Student: The target is a Fur family zinc uptake transcriptional regulator from Hyphomicrobiales.

Its sequence is: MPDPHRHDHDHDHHHAHAGHDHGPCGHSDPAAFMRHAEEICRAKGTQLTPLRRRVLEALAAAERPLGAYDLVERLGRERRIAPISVYRVLDVLIEAGLIHRIATRNTYLPCNHAHESHAATVFLVCSSCGGVDEVTSDEIAASLTGTAAATGFRPGARAVEVEGECAGCQAAASPR

The starting minibinder is: SIEEIFDKMFDIIFKAMREVDKKLRKARADGDAEEAEKLSEEQRFLNELLEILKELYREYERAN

Predicted structure:
Amino acid sequence: MPDPHRHDHDHDHHHAHAGHDHGPCGHSDPAAFMRHAEEICRAKGTQLTPLRRRVLEALAAAERPLGAYDLVERLGRERRIAPISVYRVLDVLIEAGLIHRIATRNTYLPCNHAHESHAATVFLVCSSCGGVDEVTSDEIAASLTGTAAATGFRPGARAVEVEGECAGCQAAASPR
Amino acid sequence: SIEEIFDKMFDIIFKAMREVDKKLRKARADGDAEEAEKLSEEQRFLNELLEILKELYREYERAN
């Protein structure tokens, strides 16, 4: 059984957390994320209904991004939850800036408010295992801002996705 | 109703996802990398179907 603080997950050891990344871990403090989410909801006037809270809690506790299927399965064990209700919740949470959708995988993860500074958030998405590593970069932020300014566009949030293959999947695919 | 039909279509895709997920866990436990890669591609395809169905439902909601 892997210890969450050790990041050893044998059920996906070729393509998951244990073999693929050493980046920030979204589960390091789910309680702090939930307090952040409550403050954002209060500030924006977004109601944190029971279902919205359960979705946020599941995403904050997960070791990897979750899709709507994952959420319906995890949250609907006692009583079925309509898939469209989950999608509506996800839309509200994205609009509130609480979660980010990884478009290439159709999965979702918590938004860290630290990327609202002058840095850009880069999501490195492994097309083989679906793992996501989140990094920040002042250099990418400056480049995006400069490019946008050259066209007269005023950038808002600075987040990009890069699809590729993580080091763990590259190693697993290479013969010795 | 139309909503019930959409709900059934979501359930069909979710059932397929559950079966793929079971097989993927087994393939990884068995160390069968070829099967795991094939099943991962099936999972990506089913996720794309879910996105298309979600978009269709939203178009239906706008019209009604």
């Amino acid at each position: 059984m892997p210890d969450p603080h050790r990041h050893d997950h044998d059920h996906d050891h070729h393509h998951a957390h244990a073999g693929h990344d050493h980046g920030p871990c979204g589960h390091s403090d789910p309680a702090a994320f939930m307090r952040h989410a409550e403050e954002i909801c209060r500030a924006k006037g977004t109601q944190l209904t029971p279902l919205r809270r359960r979705v946020l809690e599941a995403l904050a506790a997960a070791e990897r991004p979750l899709g709507a299927y994952d959420l319906v399965e995890r949250l609907g064990r006692e009583r079925r939850i309509a898939p469209i209700s989950v999608y509506r919740v996800l839309d509200v949470l994205i609009e509130a800036g609480l979660i980010h959708r990884i478009a290439t995988r159709n999965t979702y993860l918590p938004c860290n408010h630290a990327h609202e500074s002058h840095a850009a958030t880069v999501f490195l998405v492994c097309s083989s295992c679906g793992g996501v590593d989140e990094v920040t970069s002042d250099e990418i932020a400056a480049s995006l801002t400069g490019t946008a300014a050259a066209t007269g566009f005023r950038p808002g949030a600075r987040a990009v996705e890069v699809e590729g293959e993580c080091a763990g999947c590259q190693a697993a695919a290479s013969p010795r | 109703s139309i909503e019930e039909i959409f709900d059934k279509m979501f359930d069909i895709i979710f059932k397929a996802m559950r079966e793929v997920d079971k097989k993927l866990r087994k393939a990884r436990a068995d160390g069968d990398a070829e099967e795991a890669e094939k099943l991962s591609e099936e999972q990506r395809f089913l996720n794309e179907l879910l996105e298309i169905l979600k978009e269709l439902y939203r178009e239906y909601e706008r019209a009604n």

All structures and outcomes here are computed predictions, plausible but unconfirmed by measurement.

What happens with Asp21Thr + Tyr57Gly in the binder?

Tutor: Asp21, on helix 1, grazes the target's Tyr69, while Tyr57, on helix 2, rests against its Ile84 and hydrogen-bonds to its Arg88. The pair is predicted to be harmful, so the starting design stays. No reliable placement emerges. Glycine removes the ring and may loosen the helix, but either edit could be responsible.

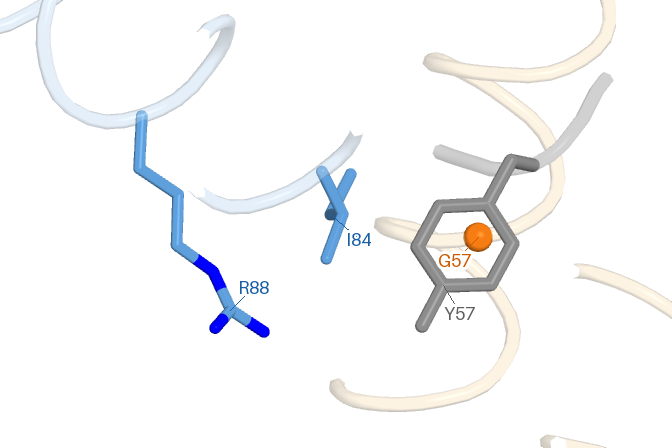
Tyr57Gly is shown with the old side chain in gray, the new residue in orange and the target's Ile84 and Arg88 in blue. In every panel, a dashed line is a polar contact in that particular model; the text goes by what most predictions agree on, which may be fewer bonds.

Student: What about Ser40Lys + Asn47Val?

Tutor: Both lie on helix 2, where Ser40 has no lasting partner and Asn47 skims the target's Arg105 and Asn106. Predicted affinity rises, making this the best design so far. Val47 nestles against that Asn106, while Lys40 just reaches the target's Ser127. The closer packing may help, though the two effects cannot be separated.

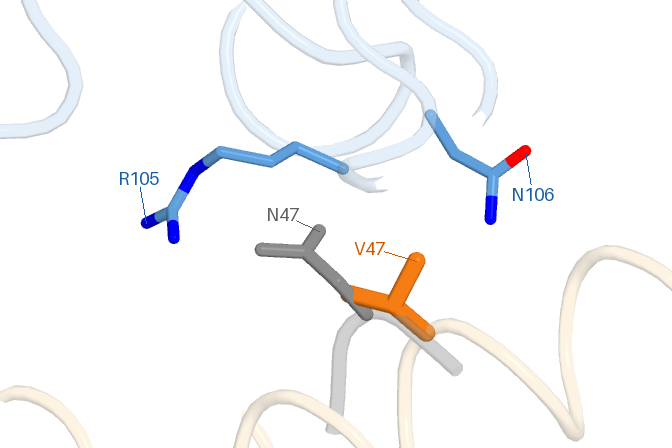
Asn47Val appears beside the target's Arg105 and Asn106.

Student: How does Arg58Ala fare?

Tutor: Arg58, on helix 2, forms a salt bridge with the target's Asp91. The edit is predicted to be neutral and is not kept. Alanine makes no stable contact, but the binder's Lys54 takes over the bridge, which probably compensates.

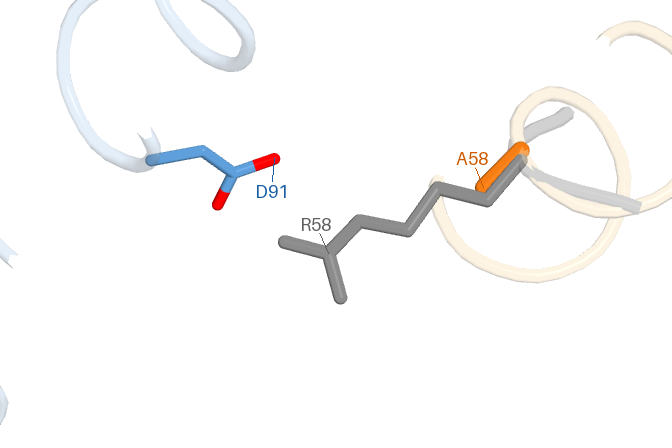
Arg58Ala is drawn with the target's Asp91.

Student: And Leu50Glu?

Tutor: Leu50, on helix 2, only brushes the target's Tyr87. The edit is predicted to strengthen binding and is carried forward. Glu50 hydrogen-bonds to that tyrosine, whose hydroxyl likely suits a polar partner. The binder's Phe14, Lys40 and Val47 also gain contacts with the target's Ala68, Ser128 and Arg105, respectively, although helix 1 loses a salt bridge and a hydrogen bond.

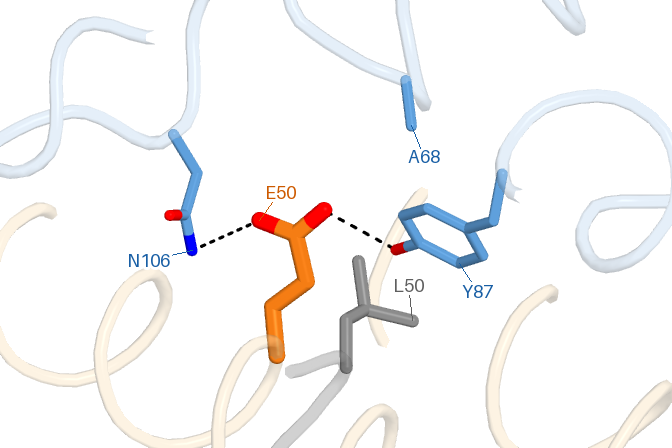
Leu50Glu is shown among the target's Ala68, Tyr87 and Asn106.

Student: What does Glu50Val do?

Tutor: It replaces the glutamate bonded to the target's Tyr87. Predicted affinity falls sharply, so Glu50 stays. Valine lies against the ring, but the binder shifts, and its Met17, Arg18 and Lys40 lose contacts with the target's Tyr69, Glu73 and Ser128. The glutamate's hydrogen bond seems to position the binder in a way that nonpolar contact cannot.

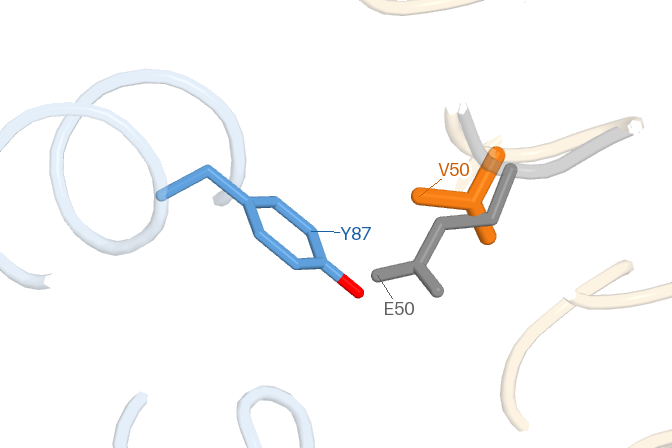
Glu50Val appears with the target's Tyr87, the old binder superimposed on the new pose.

Student: What comes of Asp21Ser?

Tutor: Asp21 has only a glancing contact with the target's Tyr69. This candidate is far inferior by the score and is dropped. Serine touches that tyrosine just as lightly. The binder's Lys40 loses its hydrogen bond to the target's Ser128, while its Arg18 regains a salt bridge to the target's Glu73. These changes do not explain so large a fall.

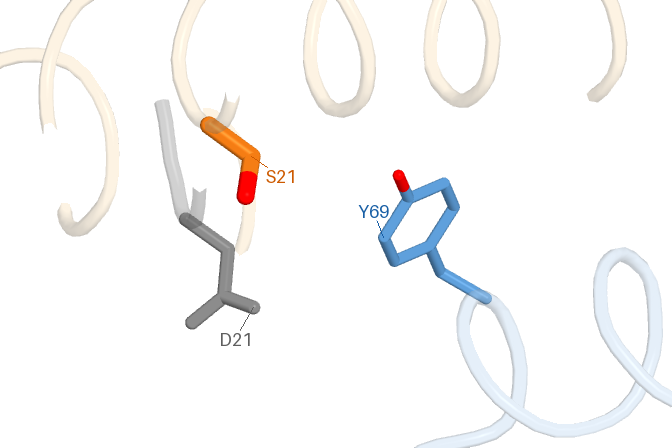
Asp21Ser is shown near the target's Tyr69.

Student: How about Val47Asp?

Tutor: Val47 sits against the target's Arg105 and Asn106, with a backbone hydrogen bond to the latter. Predicted affinity is about unchanged, so valine remains. Aspartate keeps the backbone bond and forms a salt bridge with that Arg105, apparently a fair trade for the packing.

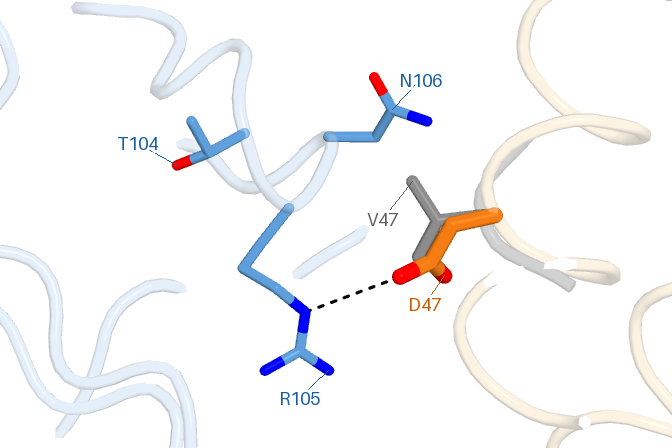
Val47Asp is drawn beside the target's Thr104, Arg105 and Asn106.

Student: What is predicted for Arg18Glu?

Tutor: Arg18, on helix 1, leans on the target's Tyr69 and Glu73. The edit is predicted to weaken binding and is discarded. Glu18 finds no regular partner, perhaps because it is shorter and repelled by that Glu73. The binder's Asp7 also loses its salt bridge to the target's Arg80.

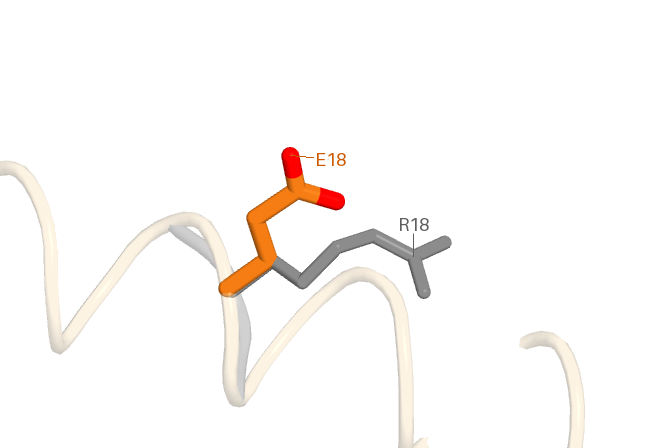
Arg18Glu is shown with the old binder overlaid on the new pose and no target residue near enough to draw.

Student: And Arg18Lys + Glu59Ala?

Tutor: Arg18 has those same contacts, while Glu59, on helix 2, has no consistent partner on the target. The pair is predicted to be deleterious and is not kept. Lys18 contacts the target's Tyr69 and bridges to its Glu73, and Ala59 stays unengaged. However, the binder's Phe14 and Lys40 part from the target's Val72 and Ser128. Those losses may matter, but neither edit can be singled out.

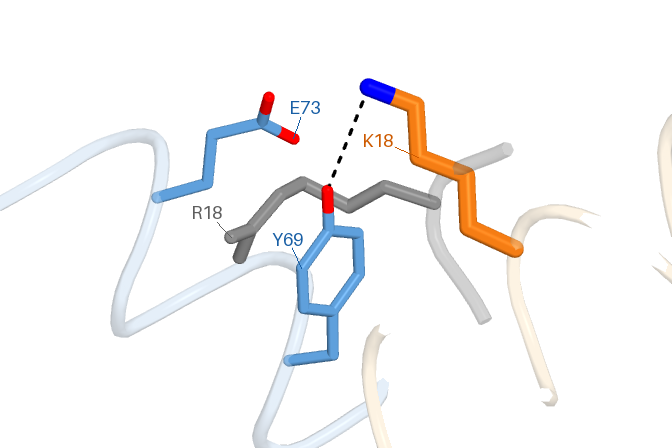
Arg18Lys appears with the target's Tyr69 and Glu73.

Student: What happens with Phe10Asp + Arg28Gln?

Tutor: Both are on helix 1. Phe10 covers the target's Pro83, Ile84 and Tyr87, and Arg28 hydrogen-bonds to the backbone of its Ser128. The pair is predicted to be very harmful and is rejected. The binder has no dependable pose. Putting a charge against a nonpolar patch is a likely cause, though losing Arg28 may contribute.

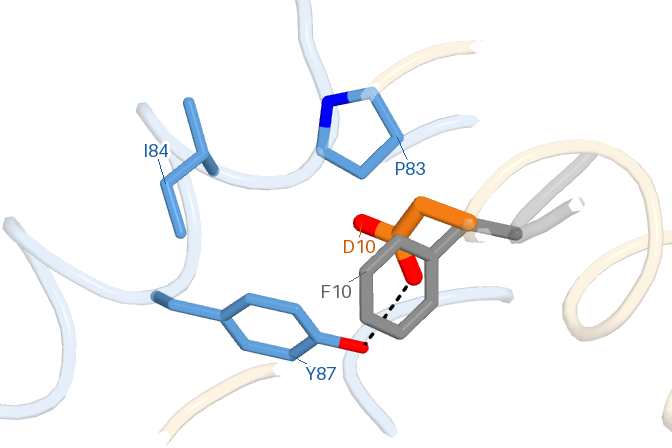
Phe10Asp is drawn with the target's Pro83, Ile84 and Tyr87.

Student: How does Phe10Trp + Val47Tyr compare?

Tutor: Phe10 occupies that patch, and Val47 meets the target's Arg105 and Asn106. This candidate is inferior by the score, so the best design so far stands. Trp10 reaches the same patch, while Tyr47 keeps its backbone bond to the target's Asn106 but no longer packs against it. One or both larger rings may fit less comfortably.

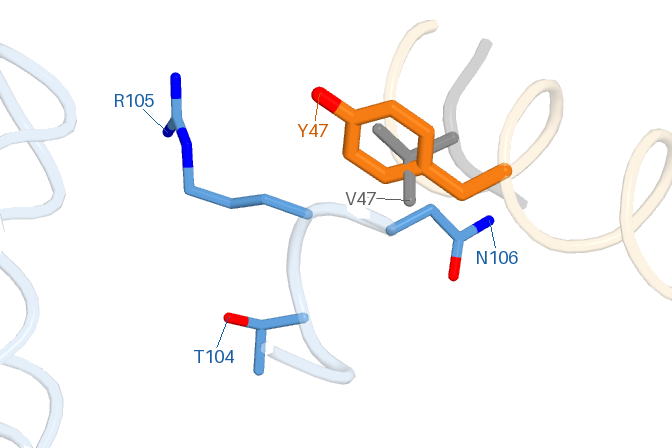
Val47Tyr is shown alongside the target's Thr104, Arg105 and Asn106.

Student: What about Met17Arg?

Tutor: Met17, on helix 1, lies against the target's Tyr69. Predicted affinity falls, and methionine stays. Arginine meets the same ring, while the binder's Lys40 loses its bond to the target's Ser128. An uncharged side chain may suit this spot better, but the contacts give no clear answer.

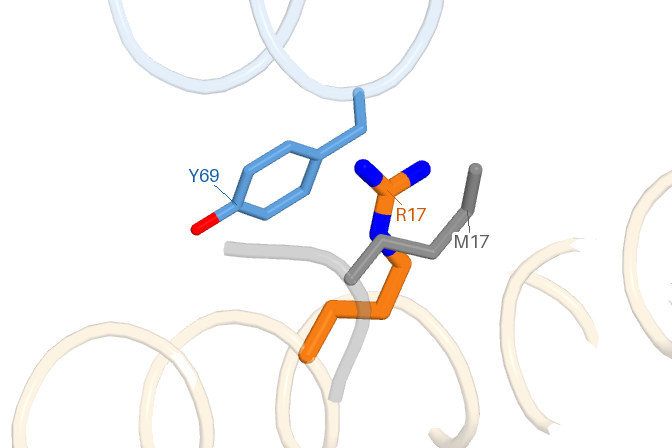
Met17Arg appears next to the target's Tyr69.

Student: What does Lys54Glu do?

Tutor: Lys54, on helix 2, rests on the target's Tyr87, close to its similarly charged Arg101. The edit is predicted to be deleterious and is set aside. Glu54 keeps the tyrosine contact and hydrogen-bonds to the target's Asn106, but the binder's Val47 loses its backbone bond there and its packing against the target's Arg105. Losing this hold on the loop may outweigh any relief from repulsion.

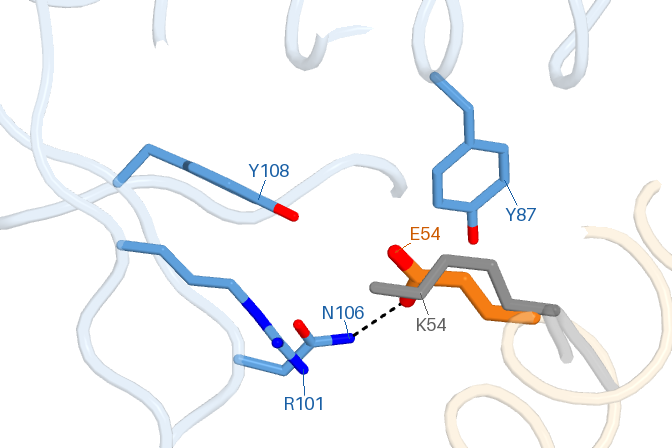
Lys54Glu is drawn among the target's Tyr87, Arg101, Asn106 and Tyr108.

Student: And Asp7Asn?

Tutor: Asp7, on helix 1, forms a salt bridge with the target's Arg80. The edit is predicted to be beneficial and joins the best design so far. Asn7 instead tucks against the target's Pro83 and Ile84 and hydrogen-bonds to the latter's backbone, while the binder's Glu3 also settles on that isoleucine. A neutral amide probably sits more easily beside this nonpolar patch. The binder's Lys40 loses its bond to the target's Ser128 here too, so that bond seems dispensable.

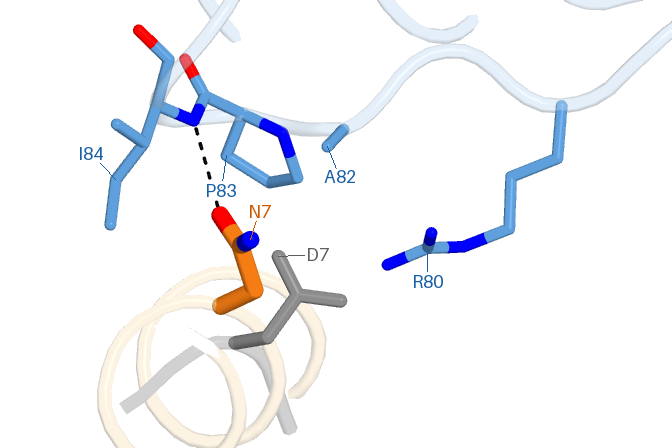
Asp7Asn is shown with the target's Arg80, Ala82, Pro83 and Ile84.

Student: How does Glu50Trp fare?

Tutor: Glu50 now presses against the target's Tyr87 and hydrogen-bonds to both its Tyr87 and Asn106. The edit is predicted to weaken binding greatly and is not adopted. The binder's placement becomes uncertain. Tryptophan cannot accept hydrogen bonds as glutamate does, and may also be too bulky.

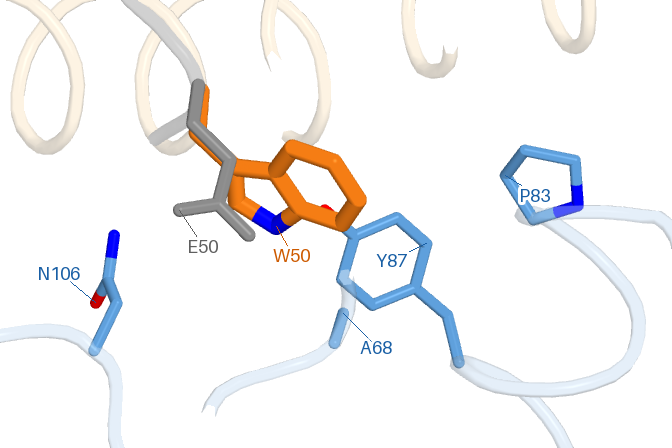
Glu50Trp is overlaid on the earlier design's pose, with the target's Ala68, Pro83, Tyr87 and Asn106.

Student: What comes of Arg18Lys + Gln43Arg?

Tutor: Arg18 contacts the target's Tyr69 and Glu73, and Gln43, on helix 2, hydrogen-bonds to its Arg105. The pair is predicted to be harmless but is not kept. Lys18 retains the tyrosine contact and bridges to the glutamate, while Arg43 brings a positive charge near the target's arginine. The effects may cancel, or both may be small.

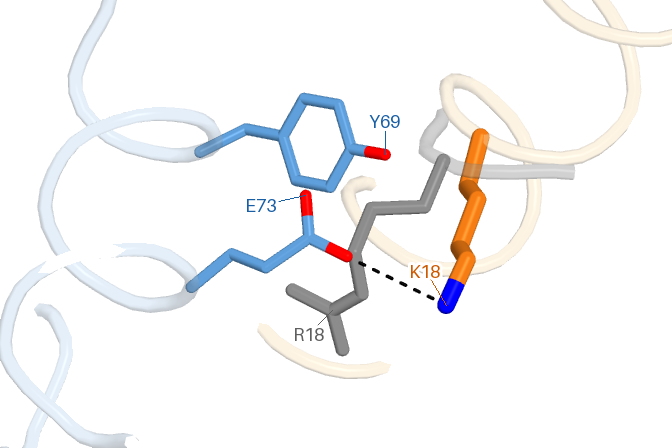
Arg18Lys is drawn beside the target's Tyr69 and Glu73.

Student: What is predicted for Ala33Arg?

Tutor: Ala33, on helix 2, makes no persistent contact with the target. Predicted affinity holds about level, so alanine stays. Arg33 reaches the target's Ala173 and hydrogen-bonds to its backbone, but a contact so near a possibly mobile chain end may be worth little.

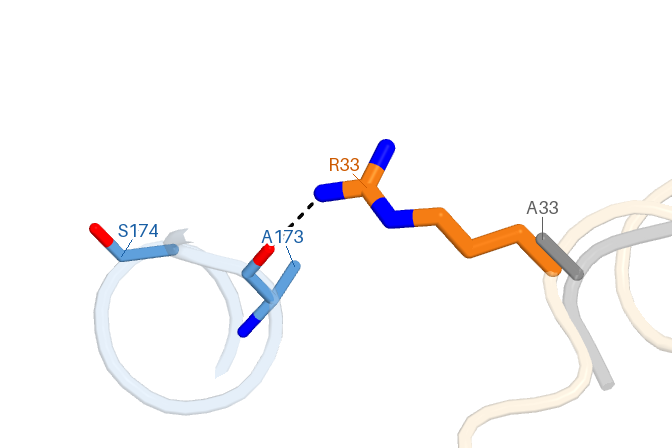
Ala33Arg appears with the target's Ala173 and Ser174.

Student: What about Gln43Arg alone?

Tutor: It again replaces the glutamine bonded to the target's Arg105. The edit is predicted to be neutral and is left out. Arg43 hydrogen-bonds to the target's Tyr69, perhaps offsetting repulsion from that Arg105. This suggests that Arg18Lys also has little effect when paired with it.

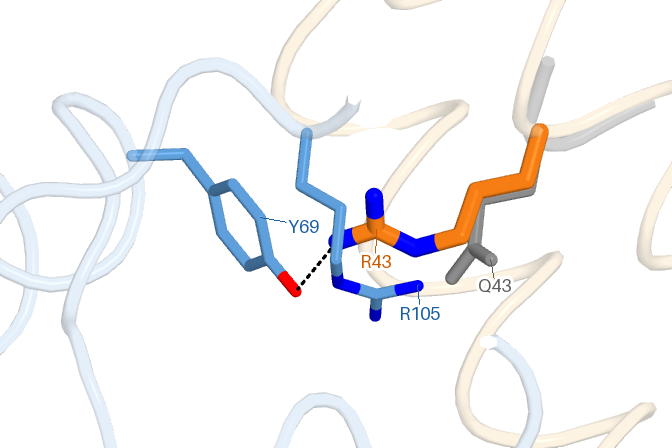
Gln43Arg is shown with the target's Tyr69 and Arg105.

Student: Which design is best overall?

Tutor: The one carrying Asp7Asn + Ser40Lys + Asn47Val + Leu50Glu. It is far superior to the start by the score, and its interface is predicted with confidence.

Its sequence is: SIEEIFNKMFDIIFKAMREVDKKLRKARADGDAEEAEKLKEEQRFLVELEEILKELYREYERAN

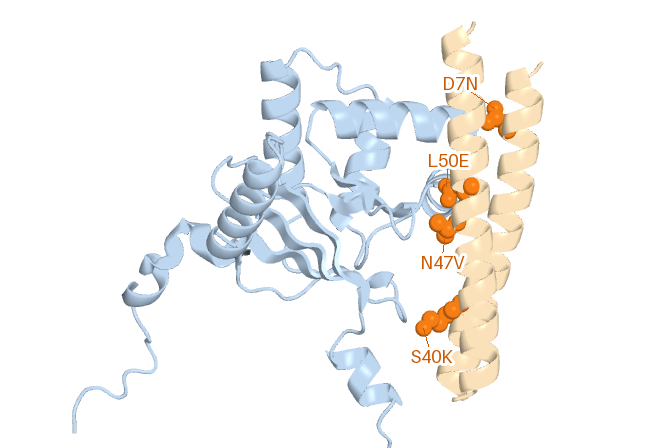
The whole final complex shows the target in pale blue, the binder in pale orange and side chains that differ from the start as orange spheres.

Student: What does this target want from a binder?

Tutor: On helix 1, the predictions favor a nonpolar face, with Phe10 on the target's Pro83, Ile84 and Tyr87, Met17 on its Tyr69, and the unedited Phe14 spanning both patches. They also favor a neutral amide at binder position 7, a long positive side chain at 18 and, for unclear reasons, aspartate at 21.

On helix 2, they favor glutamate at 50, bonding to the target's Tyr87 and Asn106, with valine or aspartate at binder position 47 and lysine over glutamate at 54. The binder's Tyr57 meets the target's Ile84 and Arg88, and its Asp11, Glu51 and Glu61 pair with target arginines, though none is varied alone. Binder positions 33, 43 and 58 appear tolerant.

The predictions argue against nonpolar side chains at 50, arginine at 17 and an acid at 18. Less certainly, since these edits come in pairs, they disfavor an acid at 10, larger rings at 10 and 47, and glycine at 57.